The target, the bacterial glutathione S-transferase GST-6.0: MLKLFYTPGTCSLASHIALEETGIDYTAVTVDFSKAEQTKPDYLAVNPKGRVPALVTDRGTITETPAILTYIAQSVPQAKLAPLDDAFEFARIQSFLSYLCSTVHVAHAHGRRGSRWADDAAAHEAMRAKVAANMTDCFQLIESTMLAGPFVTGETYSIADPYLFTIAGWLEPDGVDPARFPKILDHRNRMTQRPAVARVLAVLKG

The starting nanobody: EVQLVESGGGLVQAGGSLRLSCVASGIDLSKGWMAWYRQPPGNERDWVATIDEYGSNYADSVKGRFTVSRDNAKNTLYLQMNSLEPEDTATYYCWDSIIQIWGQGTLVTVSS

The site was largely helical. In its middle, the target's Glu172 and Pro173 met the nanobody's Trp33 and Thr50, with framework residues Tyr37 and Trp47 also against Glu172. The nanobody's CDR2 loop reached the target's Arg112, while CDR3 lay against Pro8, Leu201, Leu204 and Lys205. Numbering runs sequentially along each chain rather than following an antibody scheme.

All structures and binding effects described here were predicted by computer, and none was measured. Each round mutated the baseline, the best design up to that point.

## Round 1: positions 33, 54 and 100

The opening mutations were Trp33Tyr, Tyr54Phe and Gln100Tyr. In CDR1, Trp33 had hydrogen-bonded to the backbone of the target's Gly169 and rested on Glu172 and Pro173. In CDR2, Tyr54 had leaned on Arg112, and in CDR3, Gln100 had touched Leu201.

The modelled interface improved, and this design became the baseline. Tyr33 kept only Pro173 and Phe54 stayed on Arg112, but Tyr100 spread across the target's Phe165, Arg188, Thr192 and Leu201. A broad ring covering nonpolar surface is a plausible explanation, although the mutations were not tested separately.

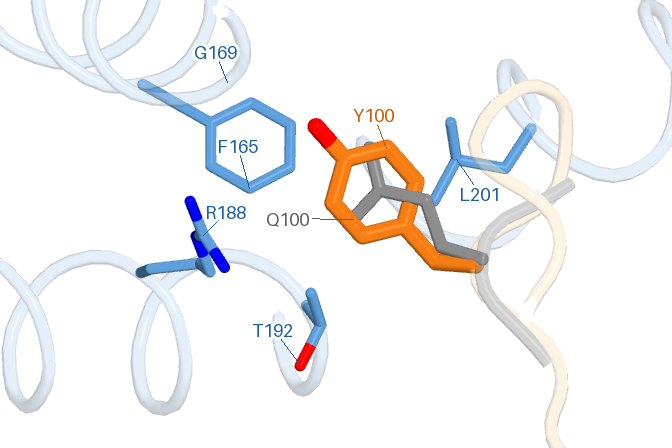
Gln100Tyr beside Phe165, Arg188, Thr192 and Leu201, with the old side chain gray, the new one orange and the target's residues blue. In every panel, a dashed line is a polar contact in that particular model; the text goes by what most predictions agree on, which may be fewer bonds.

## Round 2: positions 54 and 100

Phe54Leu and Tyr100Ile replaced the rings lying on the target's Arg112 and on the patch around Phe165.

The variant scored far below the baseline. Leu54 touched Arg112 and Arg128, while Ile100 retained only Leu201. Isoleucine is hydrophobic, but was probably too short to span the patch.

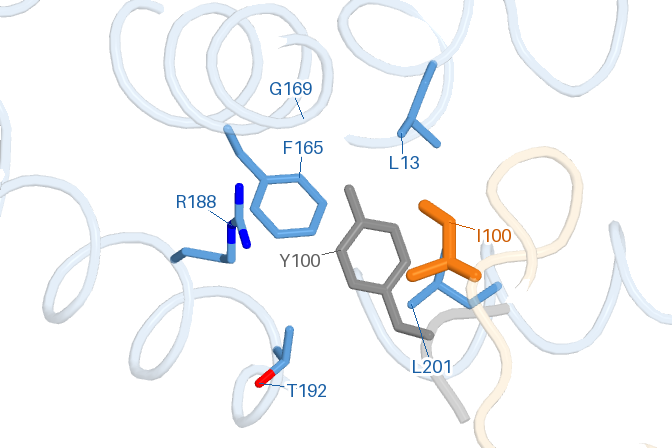
Tyr100Ile with the target's Phe165, Arg188, Thr192 and Leu201.

## Round 3: positions 50 and 52

Thr50Tyr and Asp52Trp both altered CDR2. Thr50 had sat against the target's Glu172 and Pro173, and Asp52 had formed a salt bridge with Arg112.

The modelled interface deteriorated sharply, and the nanobody could not be placed reliably. Crowding by the large rings and loss of the charge pair are both possible causes.

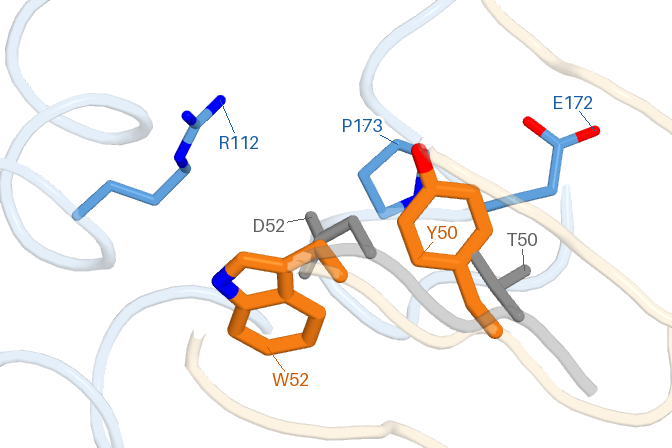
Thr50Tyr and Asp52Trp near the target's Arg112, Glu172 and Pro173.

## Round 4: positions 57 and 100

Asn57Arg was paired with Tyr100Gln, a return to the starting residue. Asn57 in CDR2 had hydrogen-bonded to the backbone of the target's Pro173 and touched Gly175, while Tyr100 had covered the Phe165 patch.

This pair scored far below the baseline and gave no dependable binding orientation. Since the starting design had accommodated Gln100, the long, positive Arg57 may have added trouble of its own.

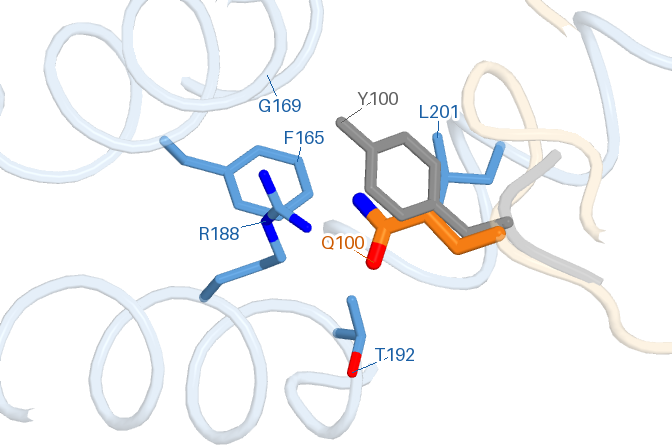
Tyr100Gln, overlaid on the earlier design's pose, with the target's Phe165, Arg188, Thr192 and Leu201.

## Round 5: positions 33, 99 and 100

Next came Tyr33Asn, Ile99Leu and Tyr100Met. The tyrosines had touched the target's Pro173 and the Phe165 patch, respectively, and Ile99 in CDR3 had lain against Leu204 and Lys205.

The modelled interface deteriorated. Asn33 and Leu99 kept their predecessors' partners, and the nanobody's Trp95 gained contact with Arg188. Met100 reached most of the patch but missed Thr192. Replacing flat rings with smaller or more flexible side chains may have loosened the fit.

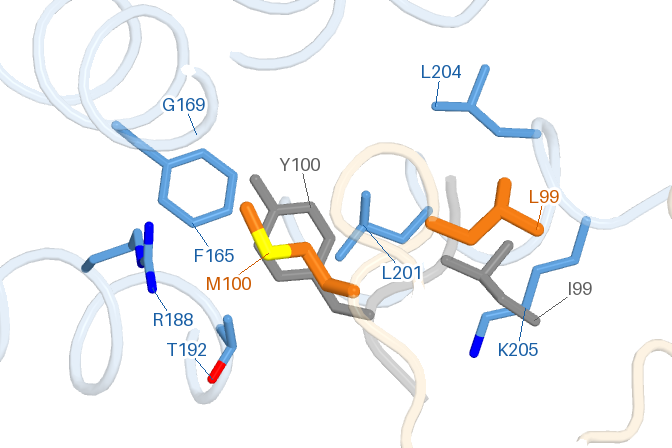
Tyr100Met and Ile99Leu with the target's Phe165, Arg188, Leu201, Leu204 and Lys205.

## Round 6: positions 54, 57 and 100

Phe54Tyr, Asn57Asp and Tyr100Phe changed the residues touching the target's Arg112, its Pro173 backbone and its Phe165 patch, respectively.

The design fell far below the baseline, and the nanobody shifted on the target. Asp57 formed salt bridges with Arg112 and Arg128, Tyr54 moved to the target's Phe33 and Arg113, and Phe100 touched only Phe165 and Gly169. The nanobody's Trp47 lost Glu172 and Asp177. The new negative charge may have pulled CDR2 toward the arginines at the expense of the wider fit.

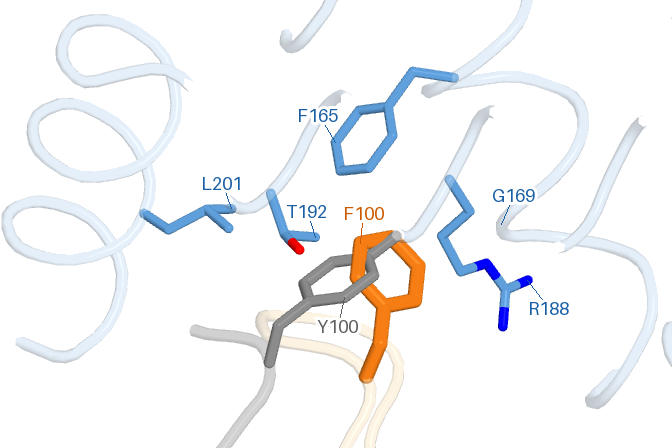
Tyr100Phe with the target's Phe165, Gly169, Arg188, Thr192 and Leu201.

## Round 7: positions 27, 33 and 52

This round combined Ile27Gln, Tyr33Gln and Asp52Tyr. Ile27 in CDR1 had made no lasting target contact, Tyr33 had rested on Pro173, and Asp52 had paired with Arg112.

A large deterioration of the modelled interface followed. Gln27 remained uninvolved, Gln33 kept Pro173 and hydrogen-bonded to Arg112, and Tyr52 merely grazed Pro173. The neutral hydrogen bond may have been a poor substitute for the salt bridge.

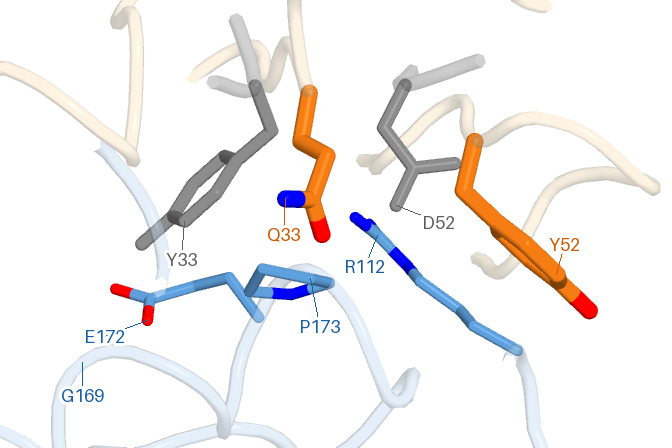
Tyr33Gln and Asp52Tyr near the target's Arg112, Glu172 and Pro173.

## Round 8: positions 33, 57 and 100

Tyr33Leu and Asn57Trp replaced residues beside the target's Pro173, while Tyr100Trp enlarged the ring on the Phe165 patch.

Together they scored far below the baseline. Leu33 touched Arg112 and Pro173, Trp57 kept Gly175 without the backbone hydrogen bond, and Trp100 exchanged Thr192 for Gly169. The nanobody's Ile98 gained a backbone hydrogen bond with the target's Gly9, but Val2 and Ile99 both lost Lys205. The extra bulk may have nudged CDR3 out of position.

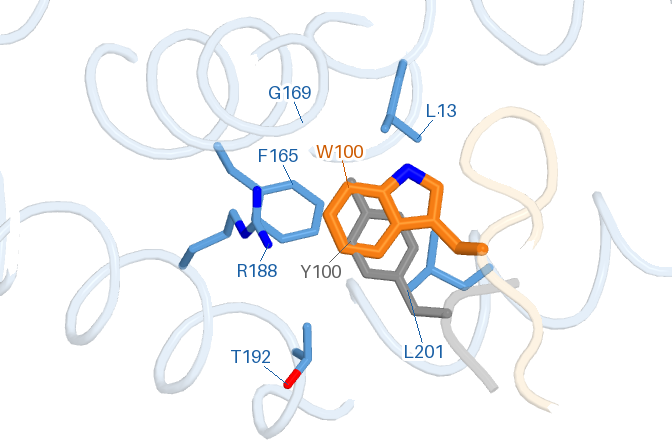
Tyr100Trp with the target's Phe165, Gly169, Arg188 and Leu201.

## Round 9: positions 27, 33 and 50

The mutations were Ile27Trp, Tyr33Ala and Thr50Arg. Ile27 had lacked a regular partner, Tyr33 had touched the target's Pro173, and Thr50 had touched both Glu172 and Pro173.

The result ranked far below the baseline, with no trustworthy model of the complex. Arginine might seem a natural partner for Glu172, but, like tyrosine earlier, it may have been too large for position 50. Alanine also removed the ring from position 33.

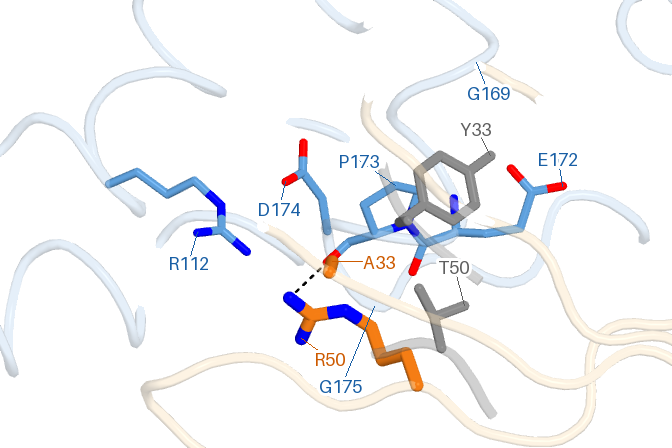
Thr50Arg and Tyr33Ala near the target's Arg112, Glu172 and Pro173.

## Round 10: positions 54 and 100

Phe54Tyr added a hydroxyl to the ring on the target's Arg112, and Tyr100Ile again replaced the ring on the Phe165 patch.

The modelled interface deteriorated greatly. Tyr54 touched Arg112 and Arg128, and Ile100 reached Phe165 and Leu201 but neither Arg188 nor Thr192. With a similar outcome in round 2, suspicion fell on the shared isoleucine, although position 54 changed both times.

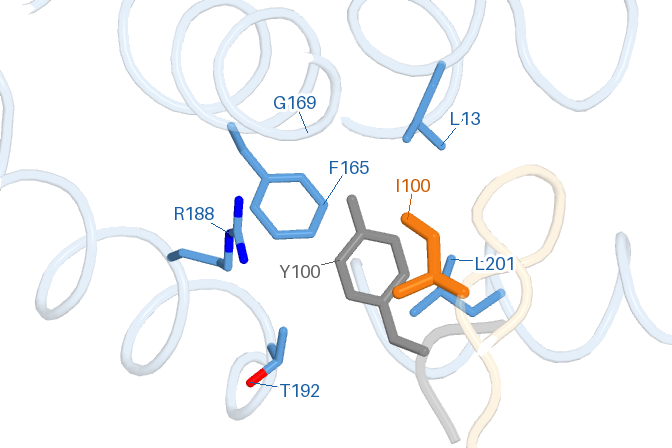
Tyr100Ile alongside the target's Phe165, Arg188, Thr192 and Leu201.

## Round 11: positions 26, 52 and 99

Gly26Asp, Asp52Asn and Ile99His altered each CDR. Gly26 had brushed the target's Lys205, Asp52 had paired with Arg112, and Ile99 had touched Leu204 and Lys205.

This variant scored below the baseline. Asp26 found no stable partner, Asn52 only skimmed Pro173, and His99 kept Leu204 alone. Asparagine resembles aspartate in shape, so the missing salt bridge suggests that charge mattered at position 52.

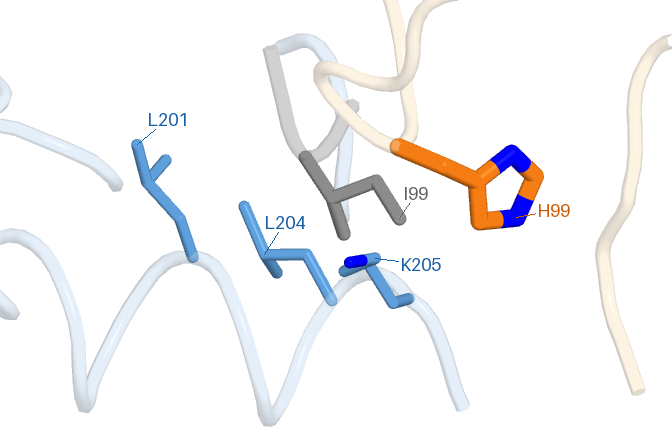
Ile99His with the target's Leu201, Leu204 and Lys205.

## Round 12: positions 29 and 34

Leu29Ile and Met34Ile exchanged hydrophobic CDR1 residues, neither of which had consistently touched the target.

The design scored above the baseline and replaced it. Neither isoleucine engaged the target, while the nanobody's Trp47 gained Pro178 and Thr50 lost Pro173. These contacts did not explain the gain, which may have come from altered packing within the nanobody.

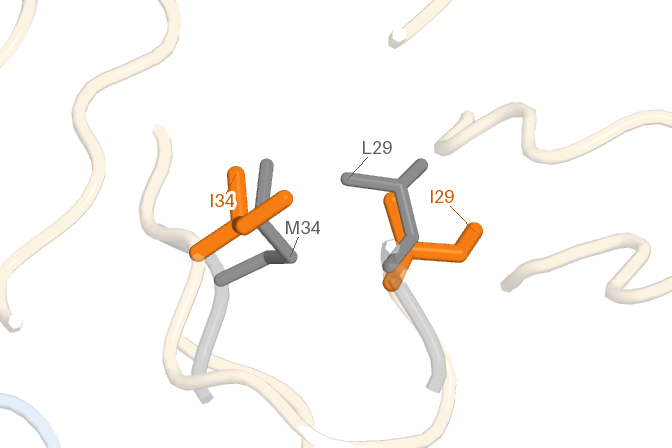
Leu29Ile and Met34Ile, with the old binder overlaid on the new pose and no target residue near enough to draw.

## Round 13: positions 97 and 100

Ser97Lys and Tyr100Ile both lay in CDR3. Ser97 had lightly touched the target's Gly169 and Pro173, and Tyr100 had covered the Phe165 patch.

The modelled interface deteriorated severely, leaving the nanobody's placement uncertain. Earlier Ile100 variants had still yielded defined complexes, so a long lysine so near the target's helix may have compounded the problem.

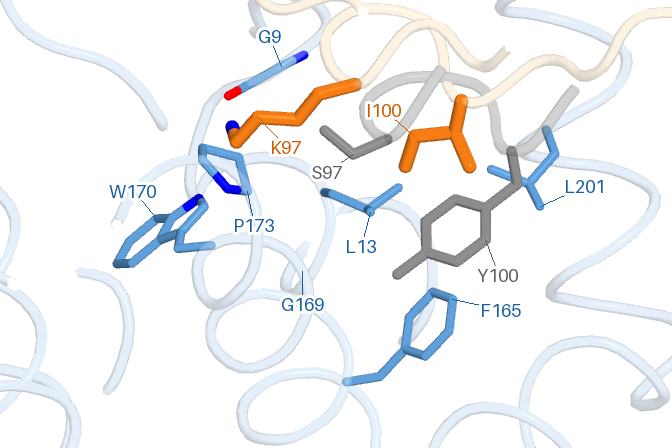
Tyr100Ile and Ser97Lys with the target's Phe165, Gly169, Pro173 and Leu201.

## Round 14: positions 32, 56 and 99

Gly32Leu in CDR1 and Ser56Thr in CDR2 changed residues with no persistent target contact. Ile99Leu accompanied them, at the position touching Leu204 and Lys205.

The modelled interface improved, making this the new baseline. Leu32 and Thr56 stayed clear of the target, and Leu99 kept the same partners. Elsewhere, the nanobody's Ser97 and Asn57 hydrogen-bonded to the backbones of Gly169 and Pro173, respectively, and Ile101 reached Lys205, while Phe54 lost a contact with Arg128. The loops may have settled better, but no single mutation could be credited.

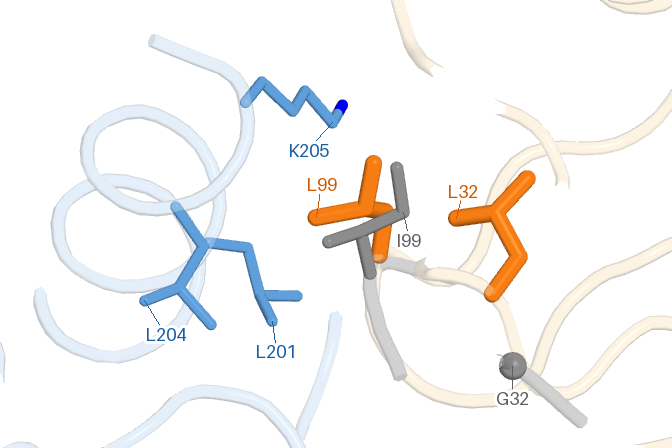
Ile99Leu and Gly32Leu, with the target's Leu201, Leu204 and Lys205.

## Round 15: positions 33 and 100

Tyr33Phe removed a hydroxyl from the ring that by now touched the target's Arg112 as well as Pro173. Tyr100Asp put a short acid in place of the ring on the Phe165 patch.

The variant scored far below the baseline. Phe33 kept both partners, but Asp100 only grazed Thr192, Leu201 and Lys205, and the nanobody's Asn57 and Ser97 lost their hydrogen bonds to the target backbone. Aspartate formed no salt bridge with Arg188 and probably left the nonpolar surface uncovered.

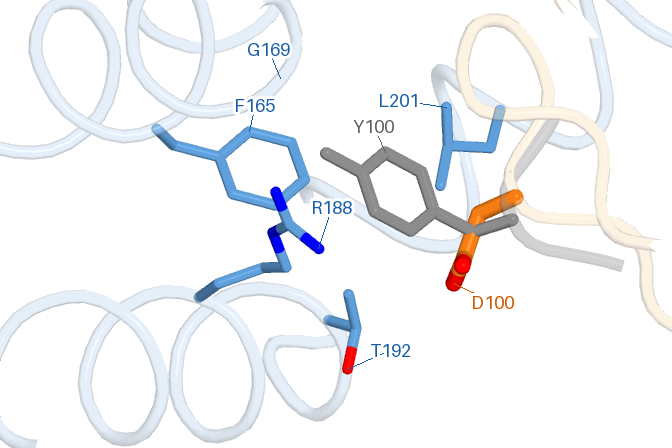
Tyr100Asp with the target's Phe165, Arg188, Thr192 and Leu201.

## What the target wants

The best design came from round 14 and carried the mutations of rounds 1, 12 and 14. It scored far above the start, with a confidently predicted interface.

Its sequence: EVQLVESGGGLVQAGGSLRLSCVASGIDISKLYIAWYRQPPGNERDWVATIDEFGTNYADSVKGRFTVSRDNAKNTLYLQMNSLEPEDTATYYCWDSILYIWGQGTLVTVSS

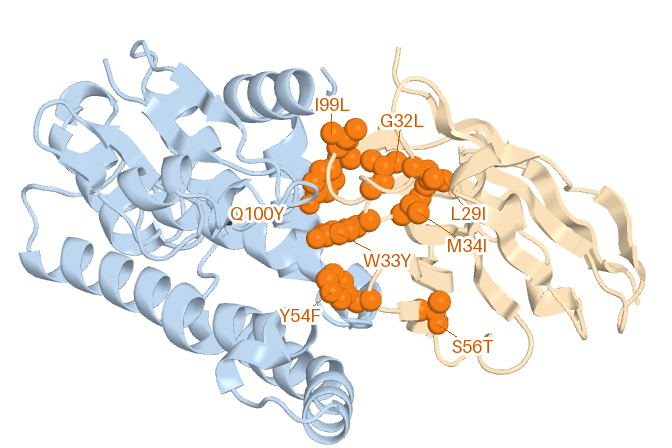
The final complex, with the target pale blue, the binder pale orange and side chains that differ from the start as orange spheres.

Because mutations came in groups, the lessons for individual positions are inferences. The predictions favored tyrosine at nanobody position 100, spanning the target's Phe165, Arg188, Thr192 and Leu201, beside aliphatic residues at 98 and 99 against Pro8 and Leu204. At the target's Arg112, they favored a negative Asp52 flanked by the rings of Tyr33 and Phe54. Along the stretch from Gly169 to Pro173, they favored small hydrogen-bonding residues, namely Thr50, Asn57 and Ser97, with the nanobody's Tyr37, Trp47 and Trp95 gathered around Glu172. Changes just outside the contact surface also appeared in improved designs.

The predictions argued against bulky side chains at 50, 57 and 97, against removing the charge at 52, and against short replacements for Tyr100. Adding a charge merely because an opposite one lay nearby was not rewarded.